# Mutating a minibinder against a HIT domain-containing protein

The target was a HIT domain-containing protein.

Target sequence: MECLGCKLANEEEIIYKVYEDDYVTCFLDHAPFYTGHTLIVPKQHVVEVDELDDCVAKAIMDASKVIAKAIKLLYKPDGITIYQNGGIFNELTHYHMHVVPRYKERSFAEFYTVQPGEQQNHNFEETKNLLKEAIEKIIHSEKV

Starting minibinder sequence: RRERIEYLLRKFKRSDLRRYARFILRRFEENGSLTEAEYEALVRLMRRNGLSEEDLRMLREIVQ

The predicted pose of the binder on its target:
């Protein structure tokens, strides 16, 4: 398997997709920090943020706005953290943006050093369905 | 069972594939079974990472 990121974004490996357009696929992080933690992944192979062409970069940011609104509607977090890793810290070796609900109880340092995935109550199917529904409502309301 | 799962995961050299394999195996731990697609994804990952037939047999024993 050459690029797992490409496979995920093009649905050649297992994902919980919540949104897509012509340029990006958005799906649940497989080891979420909190319920609703979502990845935005371009369908074309690109690694670093400074390699994104303008159309893809815009699609990523537009998707982040919709996902953030859906997370806020569903989970009422105290805030949203958006981040991306580059270089050796991008272990997927494919650009991906994280959109993460945040809560007052944890500082950034505590949040970033905690290893997710120890919780056994992540219901990916339910979270996917809730986020898909919320995203559809948001997109529909913005067109009307 | 968890100890054997961690043993298999440690044999993956690429961290991205290990994380993906861990995600699939967490589904097994939570649901008591893997779907056919999930099992086939694990086997594909293990073979492409050069895990042995003994490792594949261990996977079958874990998920049975």
């Amino acid at each position: 398997m050459e690029c797992l990121g490409c496979k995920l974004a093009n649905e050649e490996e297992i994902i919980y997709k919540v949104y897509e357009d012509d340029y990006v696929t958005c799906f649940l992080d497989h080891a979420p920090f909190y319920t609703g933690h979502t990845l935005i992944v371009p369908k074309q192979h690109v690694v670093e943020v400074d390699e994104l062409d303008d159309c893809v970069a815009k699609a990523i940011m537009d998707a982040s706005k919709v996902i953030a609104k859906a997370i806020k509607l569903l989970y009422k977090p105290d805030g949203i953290t958006i981040y991306q890793n580059g270089g050796i810290f991008n272990e997927l070796t494919h650009y991906h943006m994280h959109v993460v609900p945040r809560y007052k109880e944890r500082s950034f340092a505590e949040f970033y050093t905690v290893q997710p995935g120890e919780q056994q109550n992540h219901n990916f199917e339910e979270t996917k369905n809730l986020l898909k529904e919320a995203i559809e409502k948001i997109i529909h309301s913005e067109k009307v | 069972r968890r100890e054997r799962i961690e043993y298999l995961l440690r044999k993956f050299k690429r961290s991205d594939l290990r994380r993906y394999a861990r995600f699939i195996l967490r589904r097994f731990e939570e649901n008591g079974s893997l779907t056919e697609a999930e099992y086939e994804a694990l086997v594909r990952l293990m073979r492409r990472n050069g895990l042995s037939e003994e490792d594949l047999r261990m996977l079958r024993e874990i998920v049975q």

All structures and binding effects described here were predicted by computation, and none was measured in a laboratory.

## Design 1: R27L

The starting design served as the first baseline. In its helix 2, R27 grazed the target's Y16, H122 and F124. With the mutation R27L, predicted binding was much stronger.

The leucine settled against target F124, although binder Y20 lost its packing with target I14. A compact hydrocarbon probably suited this aromatic patch better than a flexible, charged arginine, which is costly to remove from water. R27L was carried forward.

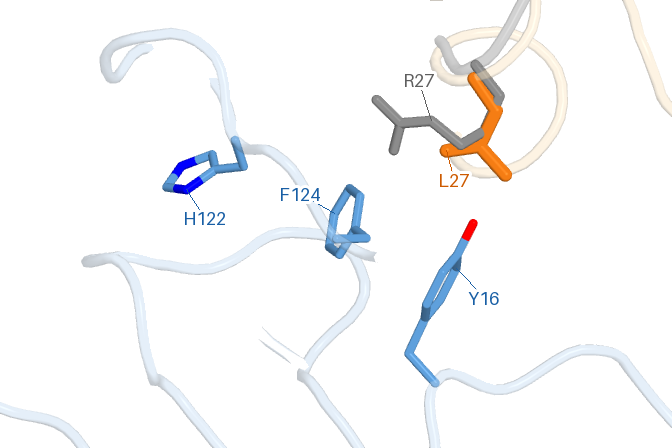
R27L, with the old side chain in gray, the new one in orange and target residues Y16, H122 and F124 in blue. The close-ups each come from a single predicted structure, whose polar contacts are dashed; the text counts only contacts that most of the models share.

## Design 2: N31R

Binder N31, farther along helix 2, had no lasting contact with the target. N31R came out behind the baseline in the prediction. The arginine found no partner either, so the contacts did not explain the loss. N31 was retained.

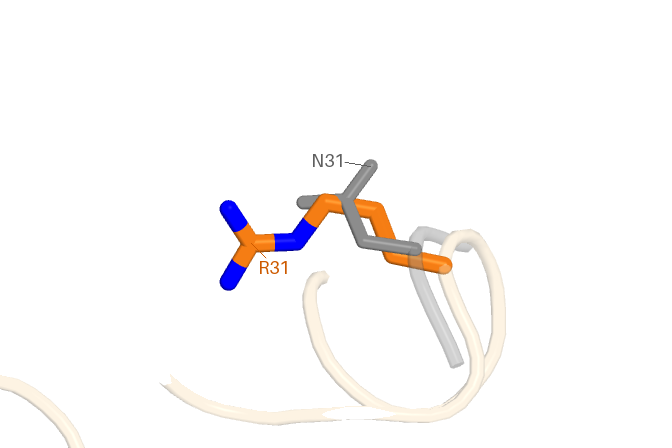
N31R, with no target residue near enough to be drawn.

## Design 3: R44Y

In helix 3, binder R44 formed a salt bridge with target E13. Replacing it with tyrosine was predicted to be very harmful.

The variant could not be placed reliably on the target. A neutral tyrosine cannot reproduce the attraction between arginine and glutamate, which made the lost salt bridge a likely cause. The baseline kept R44.

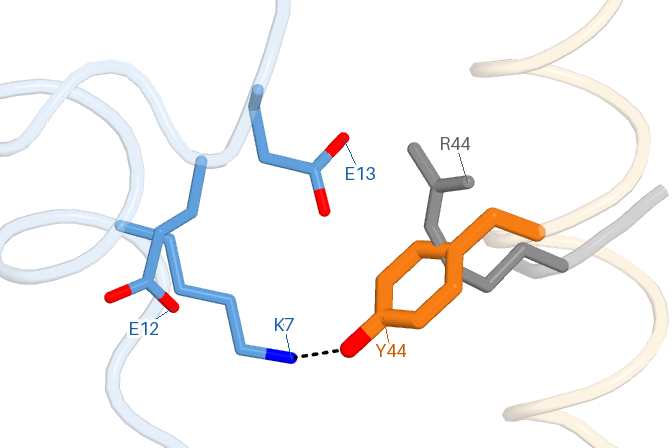
R44Y, shown with target K7, E12 and E13.

## Design 4: D16I

D16I replaced a helix 2 aspartate that rested against the target's L4 and L92. Predicted binding was much weaker, and the mutation was dropped.

No dependable arrangement of the complex emerged. Two neighboring leucines might seem to invite a hydrophobic residue, but the result suggested that the site depended on aspartate's small size or its charge.

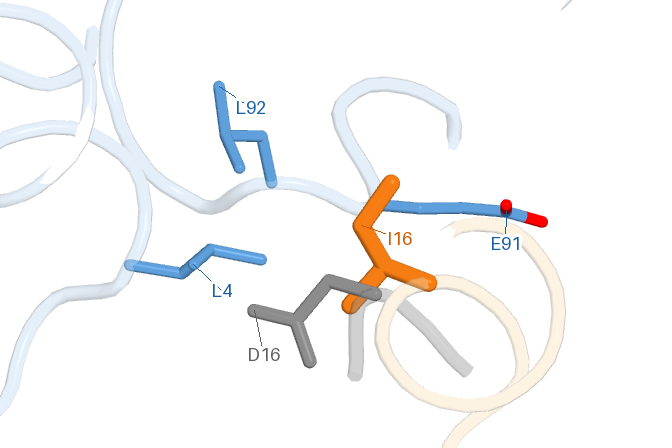
D16I, shown with target L4, E91 and L92.

## Design 5: S15P

Binder S15, at the start of helix 2, only brushed target E91 in the baseline. The mutation S15P was predicted to boost binding.

Proline lay against target E91. Elsewhere, binder Y20 regained its packing with target I14, and binder R26 formed a hydrogen bond to the backbone of target H30. Proline often fits the first turn of a helix, and its rigidity may have helped to seat this one. The design became the baseline.

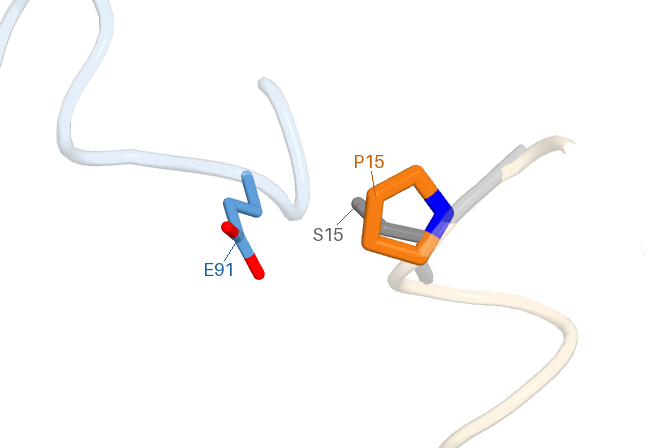
S15P beside target E91.

## Design 6: I24L and A37R

I24L changed a helix 2 residue with no persistent target contact, and A37R changed a helix 3 residue that just reached target I14. Together they came out ahead in the prediction.

Both new side chains packed against target I14, and R37 also donated a hydrogen bond to the backbone of target E11. Fuller enclosure of the isoleucine and a positive charge beside an acidic loop were both plausible benefits, though their shares could not be separated. Both mutations were kept.

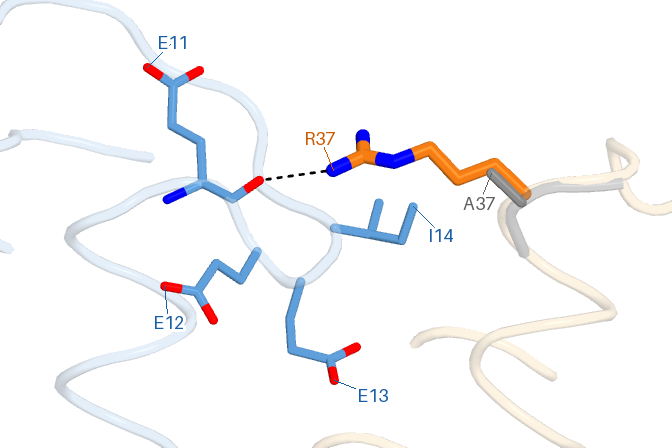
A37R, shown with target E11, E12, E13 and I14.

## Design 7: E30Q

Binder E30, in helix 2, made glancing contact with the target's N121 and F124. E30Q left predicted binding about the same.

The glutamine formed a hydrogen bond to the backbone of target H122. Such a bond may gain little when it merely replaces one with water. The baseline stayed as it was.

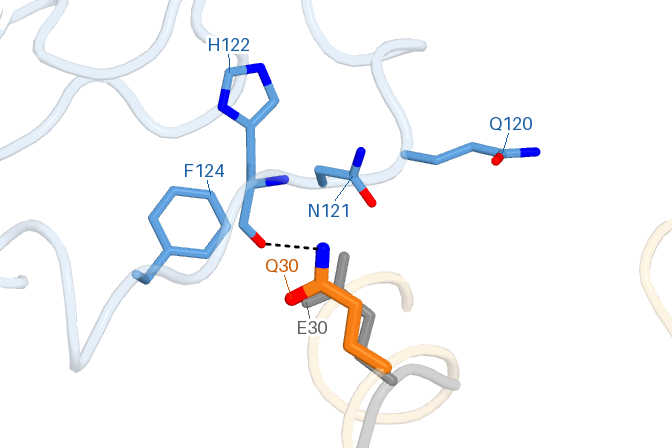
E30Q, shown with target Q120, N121, H122 and F124.

## Design 8: L17S

L17S removed a helix 2 leucine that leaned on target L4. The change was predicted to be harmless, though it brought no gain.

Serine scarcely reached target L4, suggesting that the leucine's contact was dispensable, perhaps because binder D16 and Y20 also covered that residue. The mutation was not adopted.

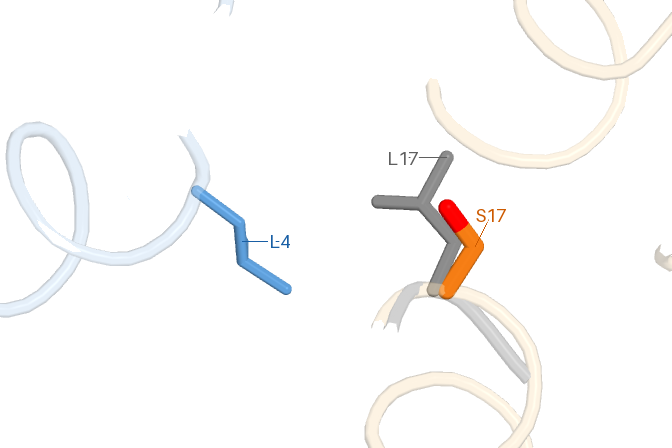
L17S beside target L4.

## Design 9: P15H and R37Y

This design combined P15H with R37Y. Binder P15 had rested on target E91, while R37 had contacted target I14 and hydrogen-bonded to the backbone of target E11. The pair was predicted to diminish binding sharply.

Histidine kept the contact with target E91 and added a hydrogen bond to it. Tyrosine stayed against target I14 but lost the backbone bond. Binder F23 also lost its packing with target I14, as did binder L27 with target Y16. Either mutation might have disturbed the seating of helix 2, and neither was kept.

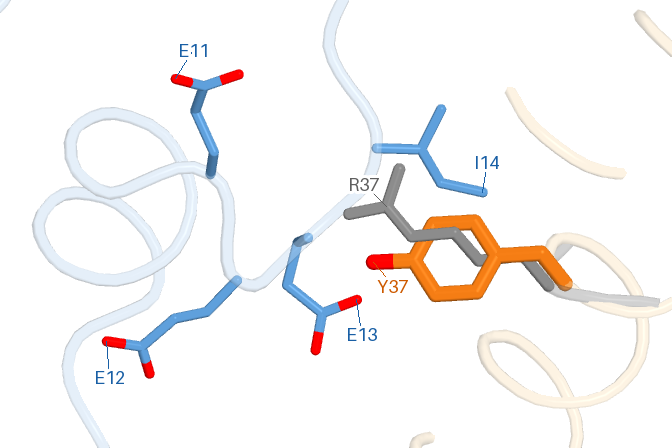
R37Y, shown with target E11, E12, E13 and I14.

## Design 10: A41S

Binder A41, in helix 3, lay at the fringe of the target's E13 and I14. With serine in its place, the design came out level with the baseline in the prediction.

The new hydroxyl hydrogen-bonded to target E13, perhaps only repaying the cost of shedding water. The baseline retained alanine.

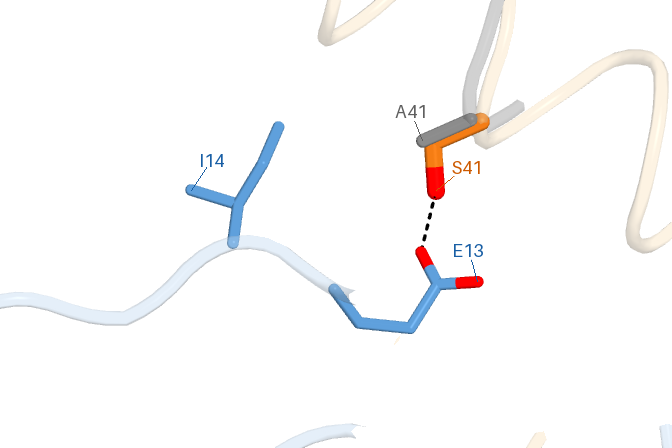
A41S beside target E13 and I14.

## Design 11: F23S

F23, in binder helix 2, nestled among the target's I14, Y16, H30 and F124. After mutation to serine, predicted binding was far weaker.

The modelled binder had no well-defined position on the target. A small polar side chain presumably could not replace a ring that spanned this largely aromatic patch. F23 stayed.

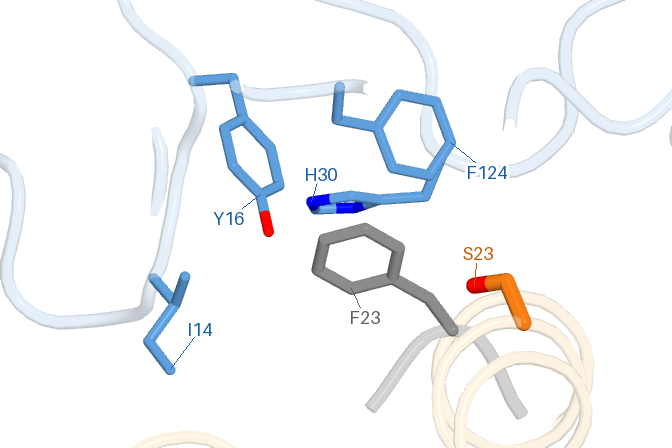
F23S, shown with target I14, Y16, H30 and F124.

## Design 12: R14K and R19P

R14K altered a binder loop residue that hydrogen-bonded to the backbone of target E2, and R19P replaced the helix 2 residue that formed a salt bridge with target E91. The design came out far behind in the prediction and was set aside.

Its binding geometry was uncertain. Lysine preserved a charge, whereas proline removed one and could have distorted the helix. Proline was thus the more suspect on chemical grounds, but neither mutation was tested alone.

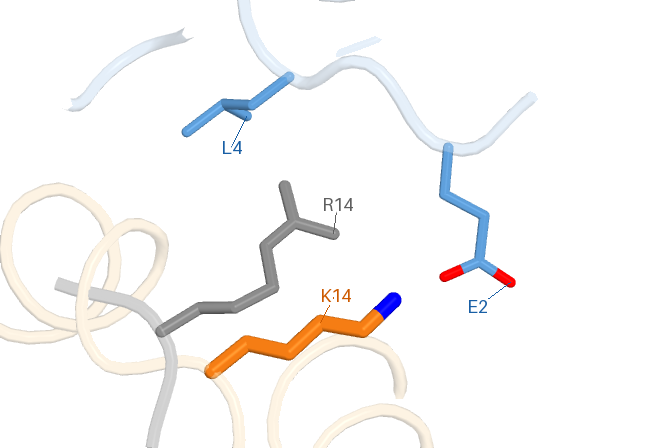
R14K, with the variant laid onto the earlier design's pose, shown with target E2 and L4.

## Design 13: R14W, R37H and R48N

Three binder arginines were replaced through R14W, R37H and R48N. R14 had bonded to the backbone of target E2, and R37 to that of target E11 while touching target I14. R48, in helix 3, had formed a salt bridge with target E2, close to the like charge of target K7. The combination was predicted to be very harmful.

No trustworthy complex was obtained. Losing so much positive charge beside an acidic surface was a plausible cause, although no single mutation could be blamed. All three arginines remained.

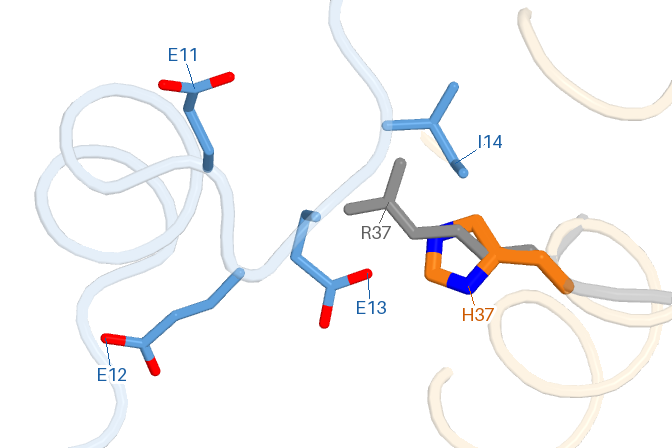
R37H, with the variant laid onto the earlier design's pose, shown with target E11, E12, E13 and I14.

## Design 14: D16Q, R26V and R37E

D16Q changed the binder's neighbor of target L4 and L92, and R26V changed a helix 2 residue that by now only skimmed target H30, P32 and H122. R37E reversed the charge facing target E11 and I14. Predicted binding was much weaker, and the baseline stood.

The variant's placement was unresolved. Glutamate may have been repelled by the target's E11, E12 and E13, but the loss of binder D16, already costly in design 4, could also have contributed, as could R26V.

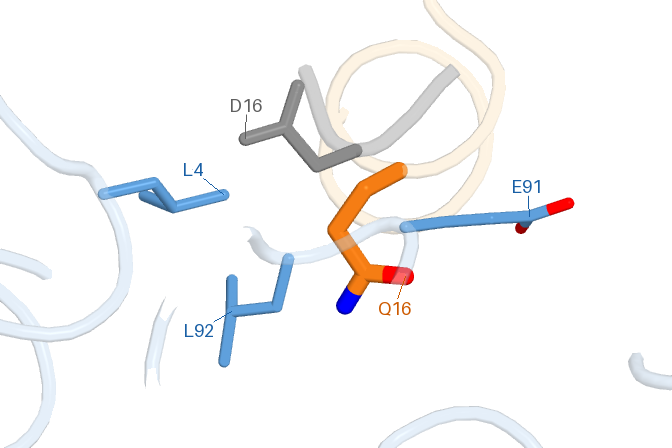
D16Q, shown with target L4, E91 and L92.

## Design 15: D16I, L24V and R44W

Here D16I was joined by L24V and R44W. Binder D16 had contacted target L4 and L92, L24 had rested on target I14, and R44 had paired with target E13. The mutations were predicted to diminish binding greatly and were discarded.

The prediction offered no reliable view of new contacts. The loss agreed with the single mutations D16I and R44Y, and left the effect of L24V unknown.

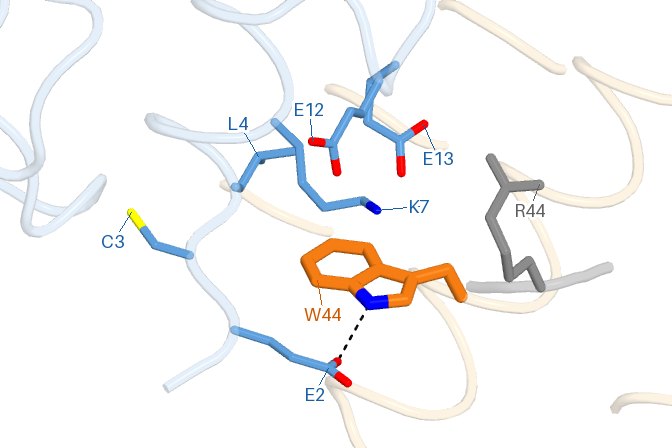
R44W, shown with target E2, C3, L4, K7, E12 and E13.

## Design 16: R57E

R57E reversed a charge in binder helix 4, at a position with no sustained target contact. Predicted binding was essentially unchanged.

The glutamate likewise engaged nothing on the target, suggesting that charge mattered little at this position outside the interface. The mutation was not carried forward.

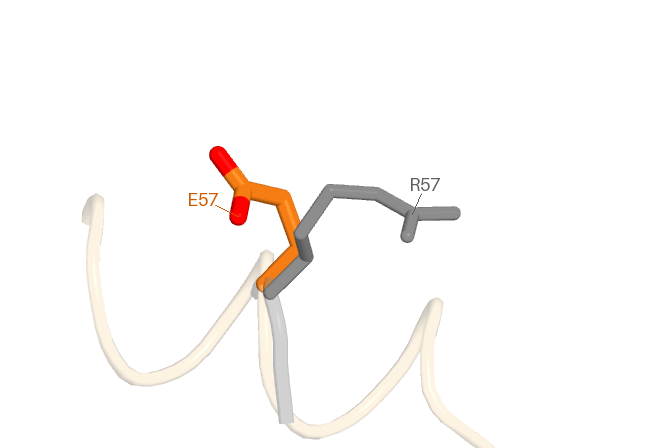
R57E, with no target residue close enough to appear.

## Design 17: F28V, E30Q and M46A

E30Q returned alongside F28V in helix 2 and M46A in helix 3. Binder E30 had lightly touched target N121 and F124, while F28 and M46 had no stable contact with the target. This design came out ahead in the prediction and became the baseline.

Q30 hydrogen-bonded to the backbones of target H122 and F124 and lay against target N123, while V28 and A46 stayed out of the interface. Since E30Q alone had been neutral, one or both smaller side chains may have adjusted the binder's own packing and positioned the glutamine more favorably.

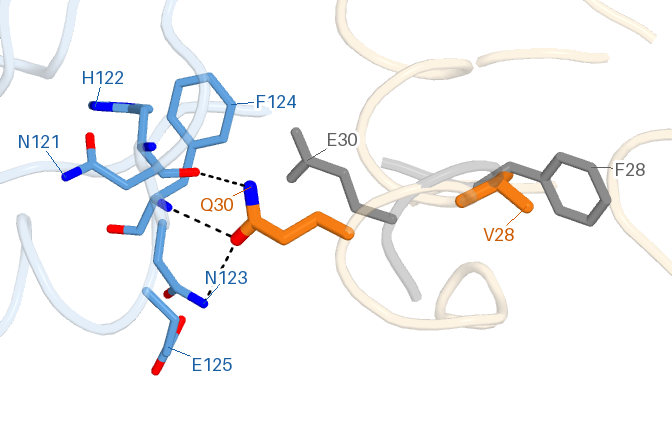
E30Q and F28V, shown with target N121, H122, N123, F124 and E125.

## Design 18: E38K

Binder E38, in helix 3, lay against target I14. The mutation E38K was predicted to be very harmful.

The binder adopted a different pose, in which the lysine met target E91 and formed a salt bridge with it. That pairing apparently did not compensate for disturbing the earlier arrangement. E38 was retained.

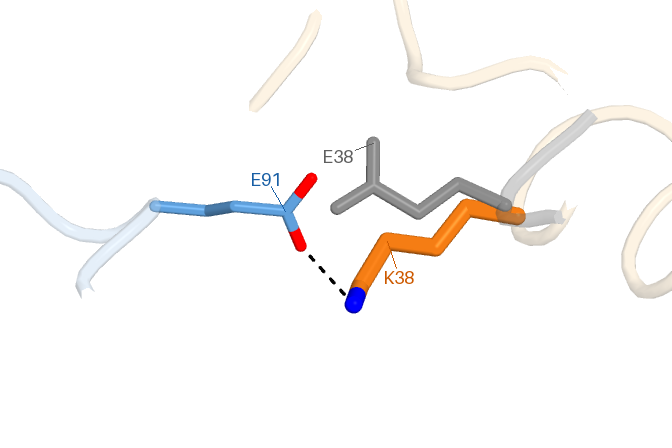
E38K, with the old binder laid onto the new pose, shown with target E91.

## Design 19: R2K, L45Y and R48I

R2K in helix 1 accompanied L45Y and R48I in helix 3. None of the three original binder residues held a consistent target contact in this baseline. The combination was predicted to be harmless, with no clear benefit.

Y45 packed against target E13 and hydrogen-bonded to it, I48 met target M1, and K2 remained unengaged. Meanwhile, binder R14 and Q30 lost their bonds to the backbones of target E2 and H122, respectively. Gains and losses may have cancelled, and the mutations were not kept.

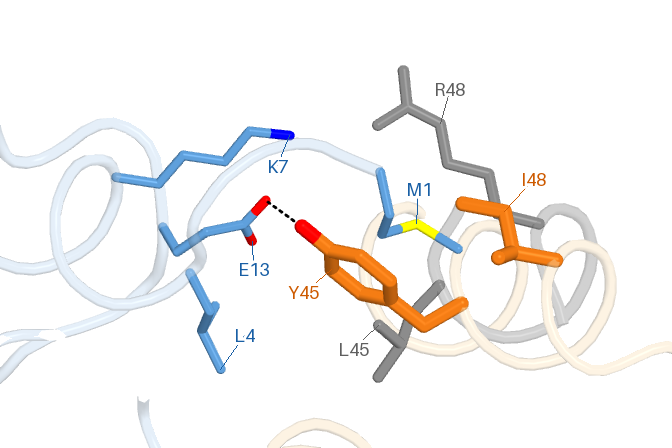
L45Y and R48I, shown with target M1, L4, K7 and E13.

## The final design

Design 17 was the best overall, with predicted binding much stronger than at the start and a confidently modelled interface. It carried S15P, I24L, R27L, F28V, E30Q, A37R and M46A.

Final sequence: RRERIEYLLRKFKRPDLRRYARFLLRLVEQNGSLTEREYEALVRLARRNGLSEEDLRMLREIVQ

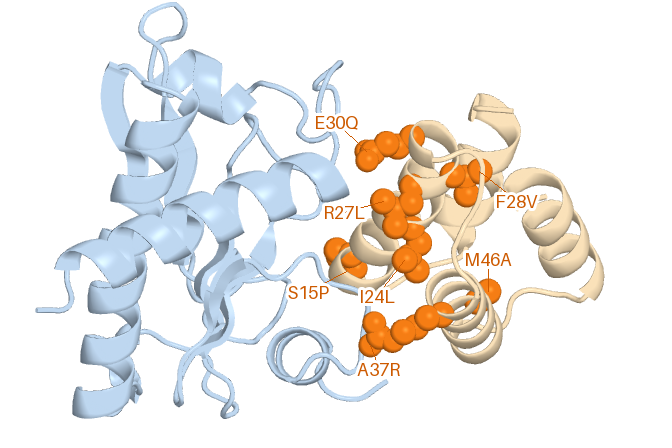
The whole final complex, with the target in pale blue, the binder in pale orange and the side chains that differ from the start as orange spheres.

## What this target wants from a binder

The predictions favored a hydrophobic center on binder helix 2: an aromatic F23 among target I14, Y16, H30 and F124, and a nonpolar L27 against target Y16 and F124. Binder L24 and Y20 also covered target I14, although L24 was never tested alone and Y20 was never varied.

Around that center, the favored designs placed arginines against the target's acidic regions. Binder R44 paired with target E13 and R19 with target E91, while R37 and R14 bonded to the target backbone at E11 and E2. Of these, only R44 was tested by a single mutation. The predictions also favored a rigid proline at binder position 15, a small acidic residue at 16, and glutamine at 30 when accompanied by V28 and A46.

The predictions argued against trading binder F23 for a small polar residue, D16 for a bulkier one or R44 for an aromatic one, and against removing several interface arginines at once. Added positive charge was no general remedy, as N31R and E38K showed, and an extra hydrogen bond alone was not enough to strengthen predicted binding.